Q: Which surface of the target does the binder cover? The target is the pentacotripeptide-repeat region of a PRORP domain-containing protein from malvids, and the binder is an antibody Fv.
Target: MNVLLQAAPAYSNGVKPDVVTYTILMKALIRVDKFHKVPAVYEEMILSGCTPDRKARAMLRSALRYIKQAVKS
Starting design: VH: QVQLQQPGAELVKPGASVKLSCKASGYTLTSLLIHWVKQRPGHGLEWIGEIFPSFGSTNYNEKIQKKATLTADKSSSTAFMQLSSLTSEDSAVYYCARLTTITANHVWGAGTTVTVSS VL: DILLTQSPAILSVSPGERVSFSCRASQSVGSDLHWYQQRTNGSPRLLIKYASQSVSGIPSRFSGSGSGTDFTLSINSVESEDIANYYCQQDSSLPFTFGSGTKLEIK

The predicted pose of the binder on its target:
Amino acid sequence: MNVLLQAAPAYSNGVKPDVVTYTILMKALIRVDKFHKVPAVYEEMILSGCTPDRKARAMLRSALRYIKQAVKS
Amino acid sequence: QVQLQQPGAELVKPGASVKLSCKASGYTLTSLLIHWVKQRPGHGLEWIGEIFPSFGSTNYNEKIQKKATLTADKSSSTAFMQLSSLTSEDSAVYYCARLTTITANHVWGAGTTVTVSS
Amino acid sequence: DILLTQSPAILSVSPGERVSFSCRASQSVGSDLHWYQQRTNGSPRLLIKYASQSVSGIPSRFSGSGSGTDFTLSINSVESEDIANYYCQQDSSLPFTFGSGTKLEIK
């Protein structure tokens, strides 16, 4: 959790997150090898009323690939 | 405002298969990351896997014999879990859920009680 | 897989007493540890997320602490409605795992 709080100050201050907040969170999770959490952040972005942009979709696709590869090992 | 609706009970015979449904309402299923959790009487909770319908991706608990197949039908807003080759060890309550996220409302279905009886 | 060990299996306390639930992880989960309540015939209900964060709609008597491998859920003044099973759950790594649970009984 503290990587999420450090990466997205608006989130930790209780301000409603926007697309930028969620993409920062997704990037932070990828940076620390928490790929399995990226789908949950993406889902939350949509449920909060934000529309994922091209970068967010690419990050999700990359995370799903890494998760699938890690499971095979 | 997402709600997950599950049938209450399924009675099935050993060796058979069953397909459990989880209907999402109040939101589009394709936007949901749906988890499935098994609870045997007296045995606590066990994560089975997850499905993200918009990307067609699934992940399963590999420590458990792959018993489940997760699918989704976008037109009916329903996620499915098929359990195959049923034994008494599969008698349990099966939940579909959105699990803990950063800020989001968690949502659990009421669960489907599967009874495997000869 | 990360094993979550909850102890004791049963806690029996009087109304108004403070009670604490223990959850220990077989390896560090950071703060990725969540607490659930499950009443008889009910679905799990999230009480505390990310070790210590409050959840909207949950009474303030519930609190959580810990990080890494050692976590505690506390009820500062137990009420009769708190009779339930309590589970910890980690989402630090796949597969997600749950603790074996602690049953709270009220004398």

A: It covers a mostly helical surface, with basic Lys34 and Lys37, acidic Glu43 and Glu44, and hydrophobic residues such as Pro39, Tyr42, Leu47 and Leu60. Target residues have no prefix, while H: and L: mark the binder's heavy and light chains, each numbered sequentially. All complexes here are modeled, so structures and binding outcomes are predictions rather than measurements.

Q: Is the variant with H:Thr101Phe and L:Tyr50Thr an improvement over the start?

A: No, it's predicted to be on par. In CDR-H3, phenylalanine gives up threonine's contact with Ala40 and hydrogen bond to Glu44, while L:Thr50 still touches Met1. Neither original side chain seems essential.

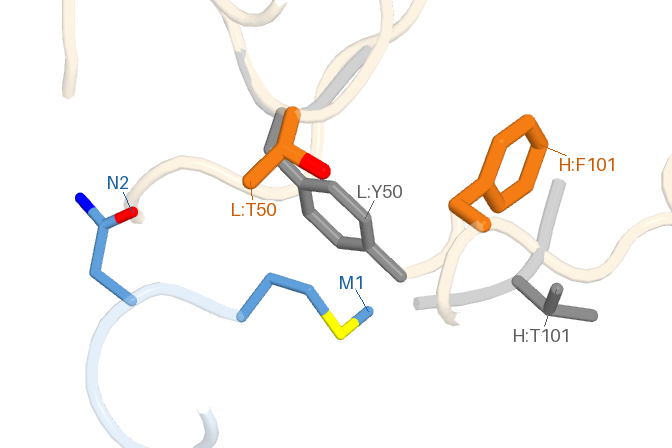
H:Thr101Phe and L:Tyr50Thr are shown with Met1 and Asn2, with old side chains gray, new ones orange and target residues blue. In every panel, a dashed line is a polar contact in that particular model; the discussion ignores those that don't recur across predictions.

Q: What's your verdict on H:Leu33Ile with L:Ser92Ile: help, hindrance or neither?

A: Neither, by prediction. H:Ile33, in CDR-H1, keeps Pro39 and Glu43 but leaves Ala40. L:Ile92, in CDR-L3, loses serine's hydrogen bonds to Lys34. The starting sequence remains the working design.

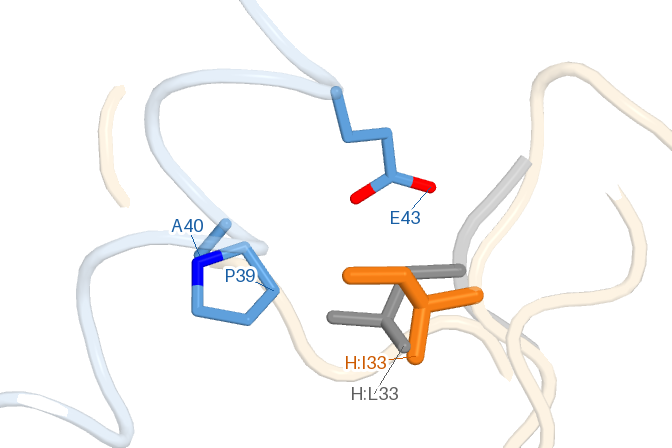
H:Leu33Ile is shown with Pro39, Ala40 and Glu43.

Q: Imagine H:Ile102Arg with L:Tyr50Leu. How would affinity compare?

A: Predicted affinity is lower. Arginine forms a salt bridge with Glu44 but abandons isoleucine's packing against Leu4 and Tyr11, and L:Leu50 loses Met1. The added charge may not repay the lost hydrophobic contact.

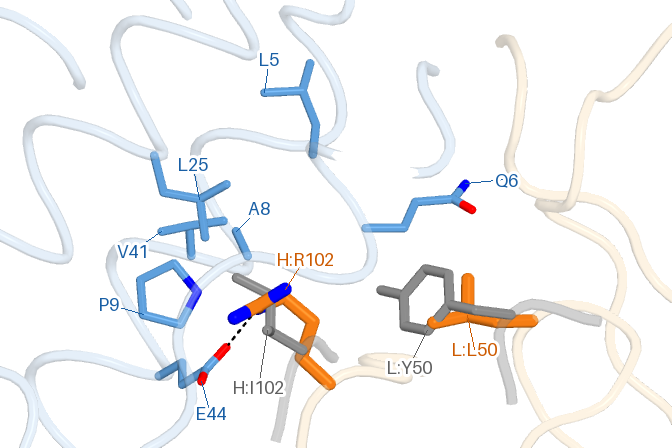
H:Ile102Arg and L:Tyr50Leu are shown with target residues including Leu5, Val41 and Glu44.

Q: Is H:Tyr27Val with L:Asp32Glu an upgrade?

A: Yes, a predicted upgrade, and both enter the working design. In CDR-L1, the longer glutamate lies against Lys37 and pairs with Lys34 as well, where aspartate paired only with Lys37. H:Val27 keeps Leu47 but loses Ile46. The lysine contacts plausibly explain the gain, though neither mutation is isolated.

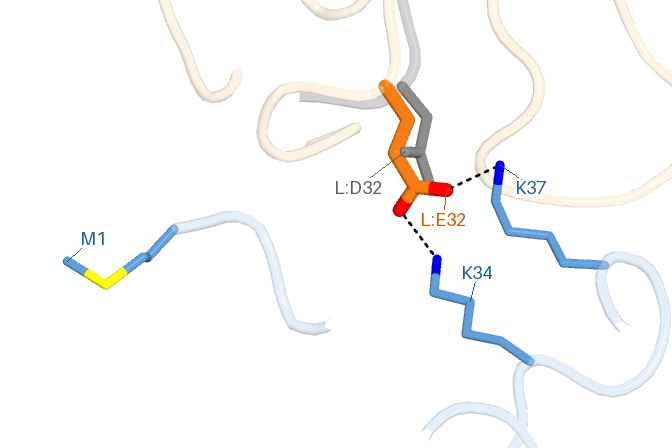
L:Asp32Glu is shown with Met1, Lys34 and Lys37.

Q: Does H:Arg98Asn with L:Ser93Thr improve on the working design?

A: No, it's a predicted step backward. Asparagine reduces the CDR-H3 salt bridge with Glu43 to a hydrogen bond and no longer reaches Leu47. L:Thr93 only grazes His36, as serine did, so losing arginine is the likelier cause.

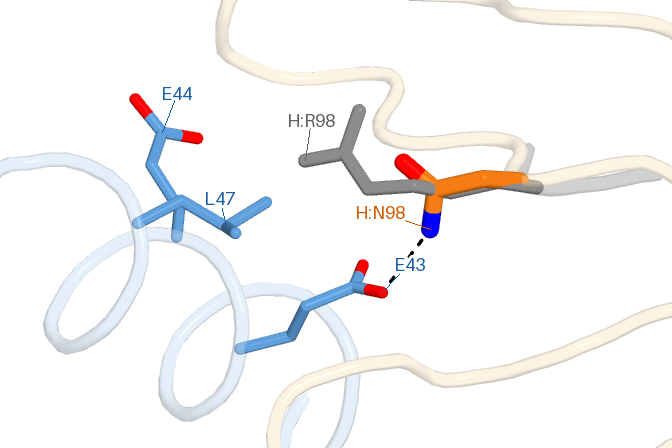
H:Arg98Asn is shown with Glu43, Glu44 and Leu47.

Q: And your verdict on H:Leu33Tyr with L:Glu32Asp?

A: A hindrance, the models say. Tyrosine keeps leucine's contacts. Aspartate pairs with both lysines this time but no longer rests against Lys37. That loss or tyrosine's bulk could be responsible.

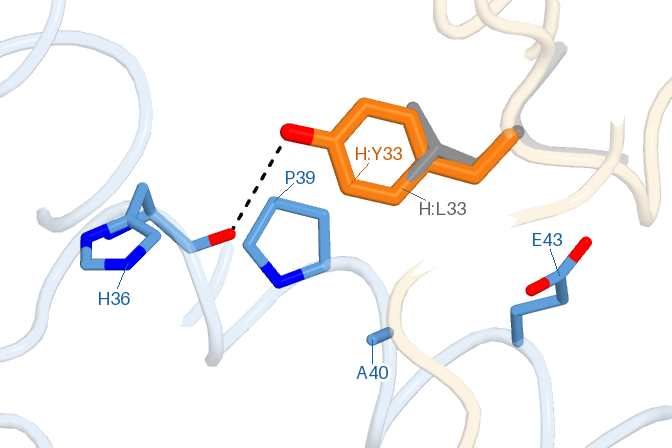
H:Leu33Tyr is shown with His36, Pro39, Ala40 and Glu43.

Q: Suppose the only changes are H:Thr100Asn and L:Asp91Ser. How does affinity compare?

A: It's expected to be roughly unchanged, so neither is kept. Where threonine hardly reached the target, asparagine hydrogen-bonds to Glu43, Glu44 and the Ala40 backbone. Meanwhile, L:Ser91 loses aspartate's salt bridge with Lys37. A gain and a loss may be cancelling.

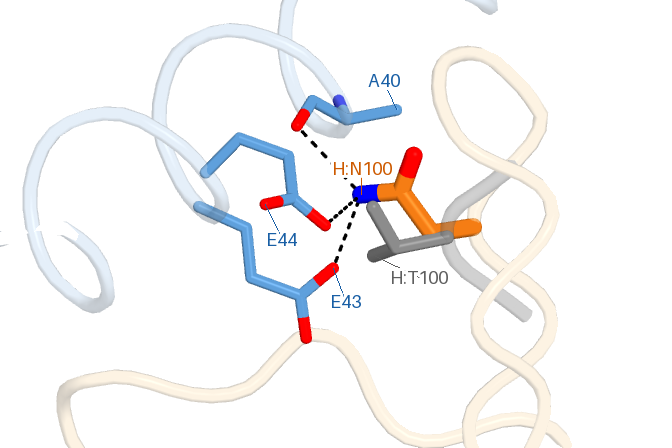
H:Thr100Asn is shown with Ala40, Glu43 and Glu44.

Q: Is H:Leu32Glu with H:Phe52Tyr an upgrade?

A: No, a large predicted downgrade. Glutamate leaves Leu47 and sits against Glu43, where like charges may repel. In CDR-H2, tyrosine keeps Leu60 but trades Pro39 and Tyr42 for Leu64. H:Val27 and H:Leu33 lose hydrophobic contacts too.

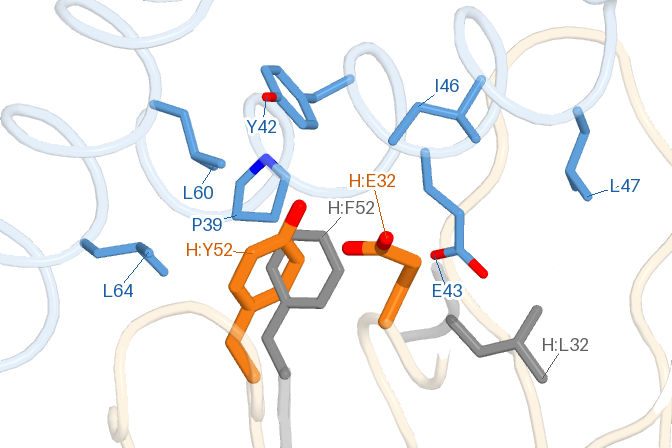
H:Leu32Glu and H:Phe52Tyr are shown with Pro39, Tyr42, Glu43, Leu47, Leu60 and Leu64.

Q: Is H:Phe52Tyr an improvement when paired with L:Tyr50Ala?

A: No, it's modeled as on par. Here H:Tyr52 keeps phenylalanine's contacts with Pro39, Tyr42 and Leu60, and alanine removes a ring that only brushed the target. This points to H:Leu32Glu as the previous variant's main problem.

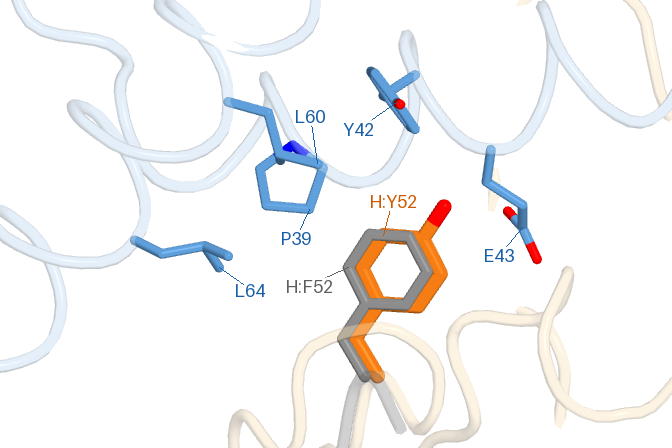
H:Phe52Tyr is shown with Pro39, Tyr42, Glu43, Leu60 and Leu64.

Q: Do H:Leu33Ile and H:Thr100Asn together help, hinder or neither?

A: They're predicted to help, and both join the working design. Isoleucine trades packing on Ala40 for Glu43, while asparagine adds hydrogen bonds to Glu43 and the Ala40 backbone. Nearby, H:Ile102 gains Leu29 and Lys37. Each mutation appeared earlier in a neutral pair, whose light-chain change may have masked a benefit.

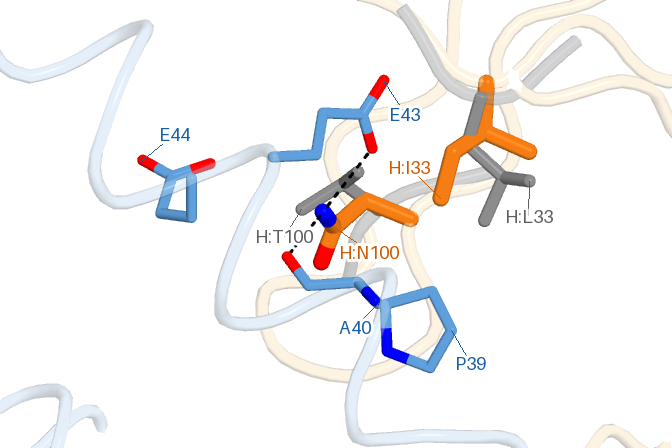
H:Leu33Ile and H:Thr100Asn are shown with Pro39, Ala40, Glu43 and Glu44.

Q: Imagine H:Ile33Phe with H:Ile102Thr. What happens to affinity?

A: Predicted affinity is far lower. H:Ile102 nestled against Leu29, Lys37, Ala40 and Val41, whereas the smaller, polar threonine only skims Ala40 and Val41. H:Phe33 shifts its packing from Glu43 to Leu64. Vacating the hydrophobic patch probably hurts, and the bulky ring may contribute.

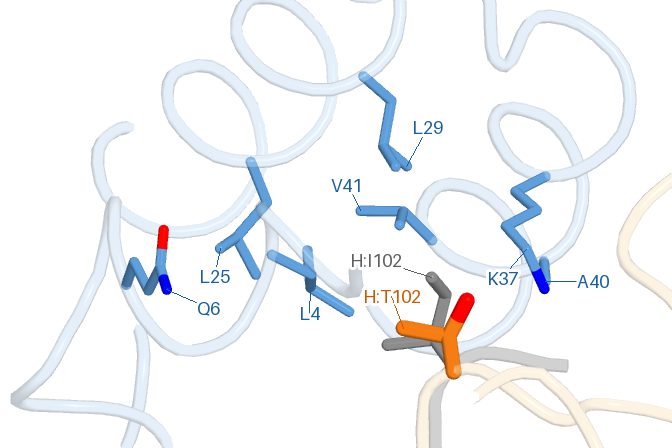
H:Ile102Thr is shown with Leu29, Lys37, Ala40 and Val41.

Q: Is H:Ile33Lys with H:Asn100Phe an upgrade?

A: No, a steep downgrade by prediction. Phenylalanine lies against Lys37 and Ala40 but cannot make asparagine's side-chain hydrogen bonds, and H:Arg98 loses a salt bridge with Glu44. Lysine gains a hydrogen bond to the His36 backbone, though its charge may suit the Pro39 surface poorly.

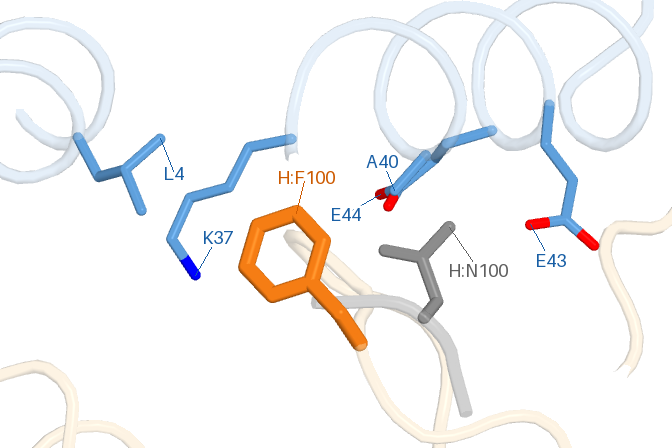
H:Asn100Phe is shown with Lys37, Ala40, Glu43 and Glu44.

Q: Is the variant with H:Thr28Pro and H:Thr101Ser an improvement?

A: Yes, a predicted improvement, and it becomes the working design. The mutated residues' contacts don't explain why: H:Pro28, like threonine, stays clear of the target, and H:Ser101 keeps the backbone hydrogen bond to Lys37. Elsewhere, H:Ser31 gains Leu47 and L:Glu32 gains Met1. Proline might steady CDR-H1.

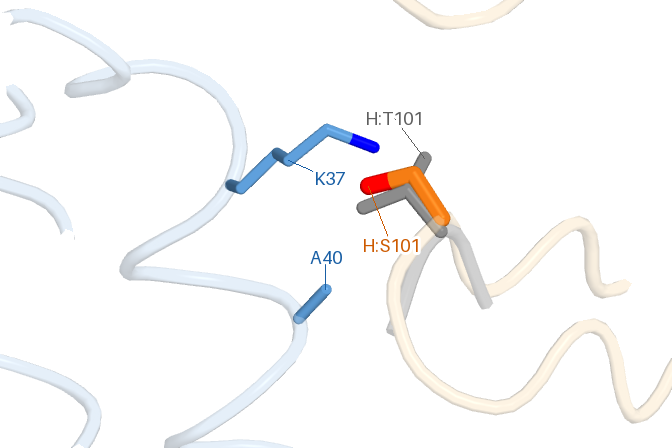
H:Thr101Ser is shown with Lys37 and Ala40.

Q: What's your verdict on H:Asn100Glu with H:Thr103Gly?

A: A major hindrance in the models. Glutamate loses all of asparagine's contacts, perhaps repelled by Glu43 and Glu44. Glycine gives up threonine's packing against Tyr11 and hydrogen bond to Glu44, and may loosen CDR-H3.

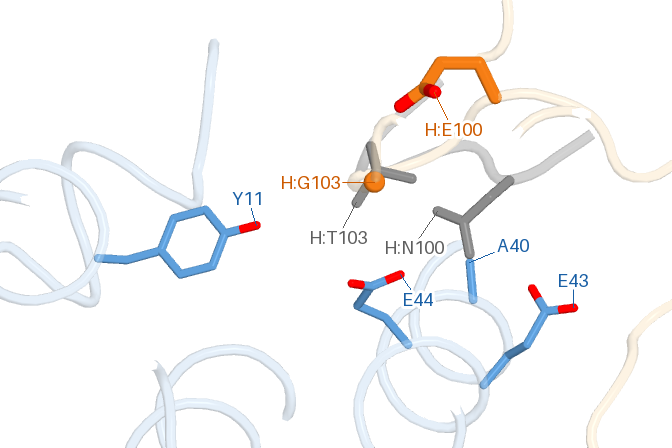
H:Asn100Glu and H:Thr103Gly are shown with Tyr11, Ala40, Glu43 and Glu44.

Q: Picture H:Phe52Lys with H:Thr58Pro. How would affinity compare?

A: Predicted affinity is comparable, so neither is adopted. Lysine keeps Pro39 and swaps Tyr42 and Leu60 for Leu64, while proline preserves the backbone hydrogen bond to Lys68. Lysine's long carbon chain may partly replace the ring, and new contacts from H:Phe55 and H:Ser57 may compensate.

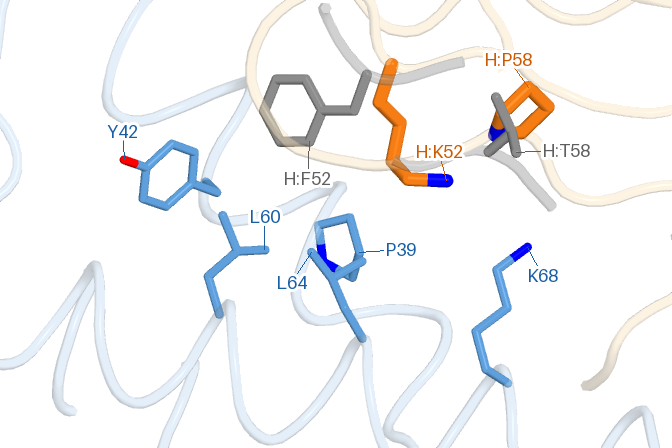
H:Phe52Lys and H:Thr58Pro are shown with Pro39, Tyr42, Leu60, Leu64 and Lys68.

Q: Is H:Ile102Val with L:Asp91Ser an upgrade?

A: No, a predicted downgrade. The shorter valine no longer reaches Leu29, and serine again forfeits the Lys37 salt bridge. Either loss could matter.

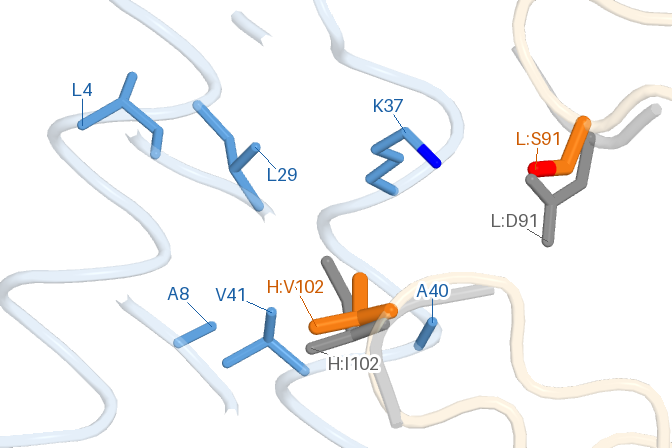
H:Ile102Val and L:Asp91Ser are shown with Leu29, Lys37, Ala40 and Val41.

Q: Does H:Phe52Asp with H:Phe55Leu improve on the working design?

A: No, it's a big predicted step backward. Aspartate loses Pro39 and scarcely meets Tyr42 or Leu60. Leucine keeps Leu60 and Arg61 but loses Tyr42 and Leu64. Removing both rings likely leaves this hydrophobic patch poorly covered.

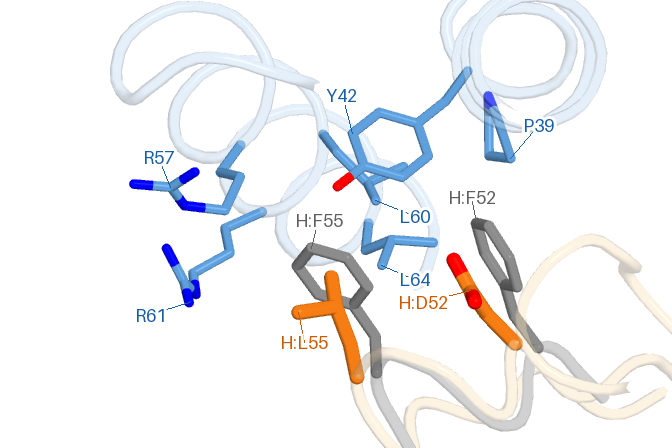
H:Phe52Asp and H:Phe55Leu are shown with Pro39, Tyr42, Leu60, Arg61 and Leu64.

Q: Which design comes out best?

A: The one carrying H:Tyr27Val, H:Thr28Pro, H:Leu33Ile, H:Thr100Asn, H:Thr101Ser and L:Asp32Glu. It's predicted to bind far better than the start, with a confidently modeled interface.
Final design: VH: QVQLQQPGAELVKPGASVKLSCKASGVPLTSLIIHWVKQRPGHGLEWIGEIFPSFGSTNYNEKIQKKATLTADKSSSTAFMQLSSLTSEDSAVYYCARLNSITANHVWGAGTTVTVSS VL: DILLTQSPAILSVSPGERVSFSCRASQSVGSELHWYQQRTNGSPRLLIKYASQSVSGIPSRFSGSGSGTDFTLSINSVESEDIANYYCQQDSSLPFTFGSGTKLEIK

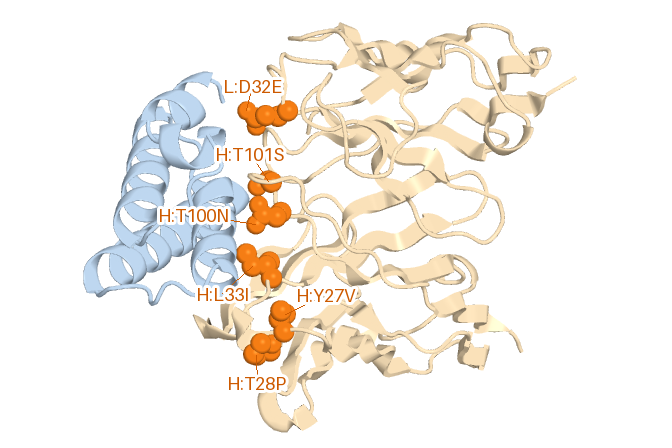
The whole final complex shows the target in pale blue, the binder in pale orange and changed side chains as orange spheres.

Q: What does this target want from a binder?

A: The predictions favor matching each patch's chemistry, though paired mutations leave individual credit uncertain. Glu43 and Glu44 suit a positive charge and hydrogen-bond donors, supplied by H:Arg98, H:Asn100 and H:Thr103. Lys34 and Lys37 suit acids, with L:Glu32 reaching both and L:Asp91 pairing with Lys37.

The hydrophobic patches favor H:Ile102 against Leu29 and Val41, H:Ile33 against Pro39, H:Leu32 against Leu47, and H:Phe52 and H:Phe55 over Tyr42 and Leu60. H:52 also tolerates tyrosine or lysine in the pairs tried, and L:50 appears forgiving.

The predictions argue against acids at H:32 or H:100, aromatic or charged residues at H:33, smaller or polar residues at H:102, and stripping both rings from H:52 and H:55.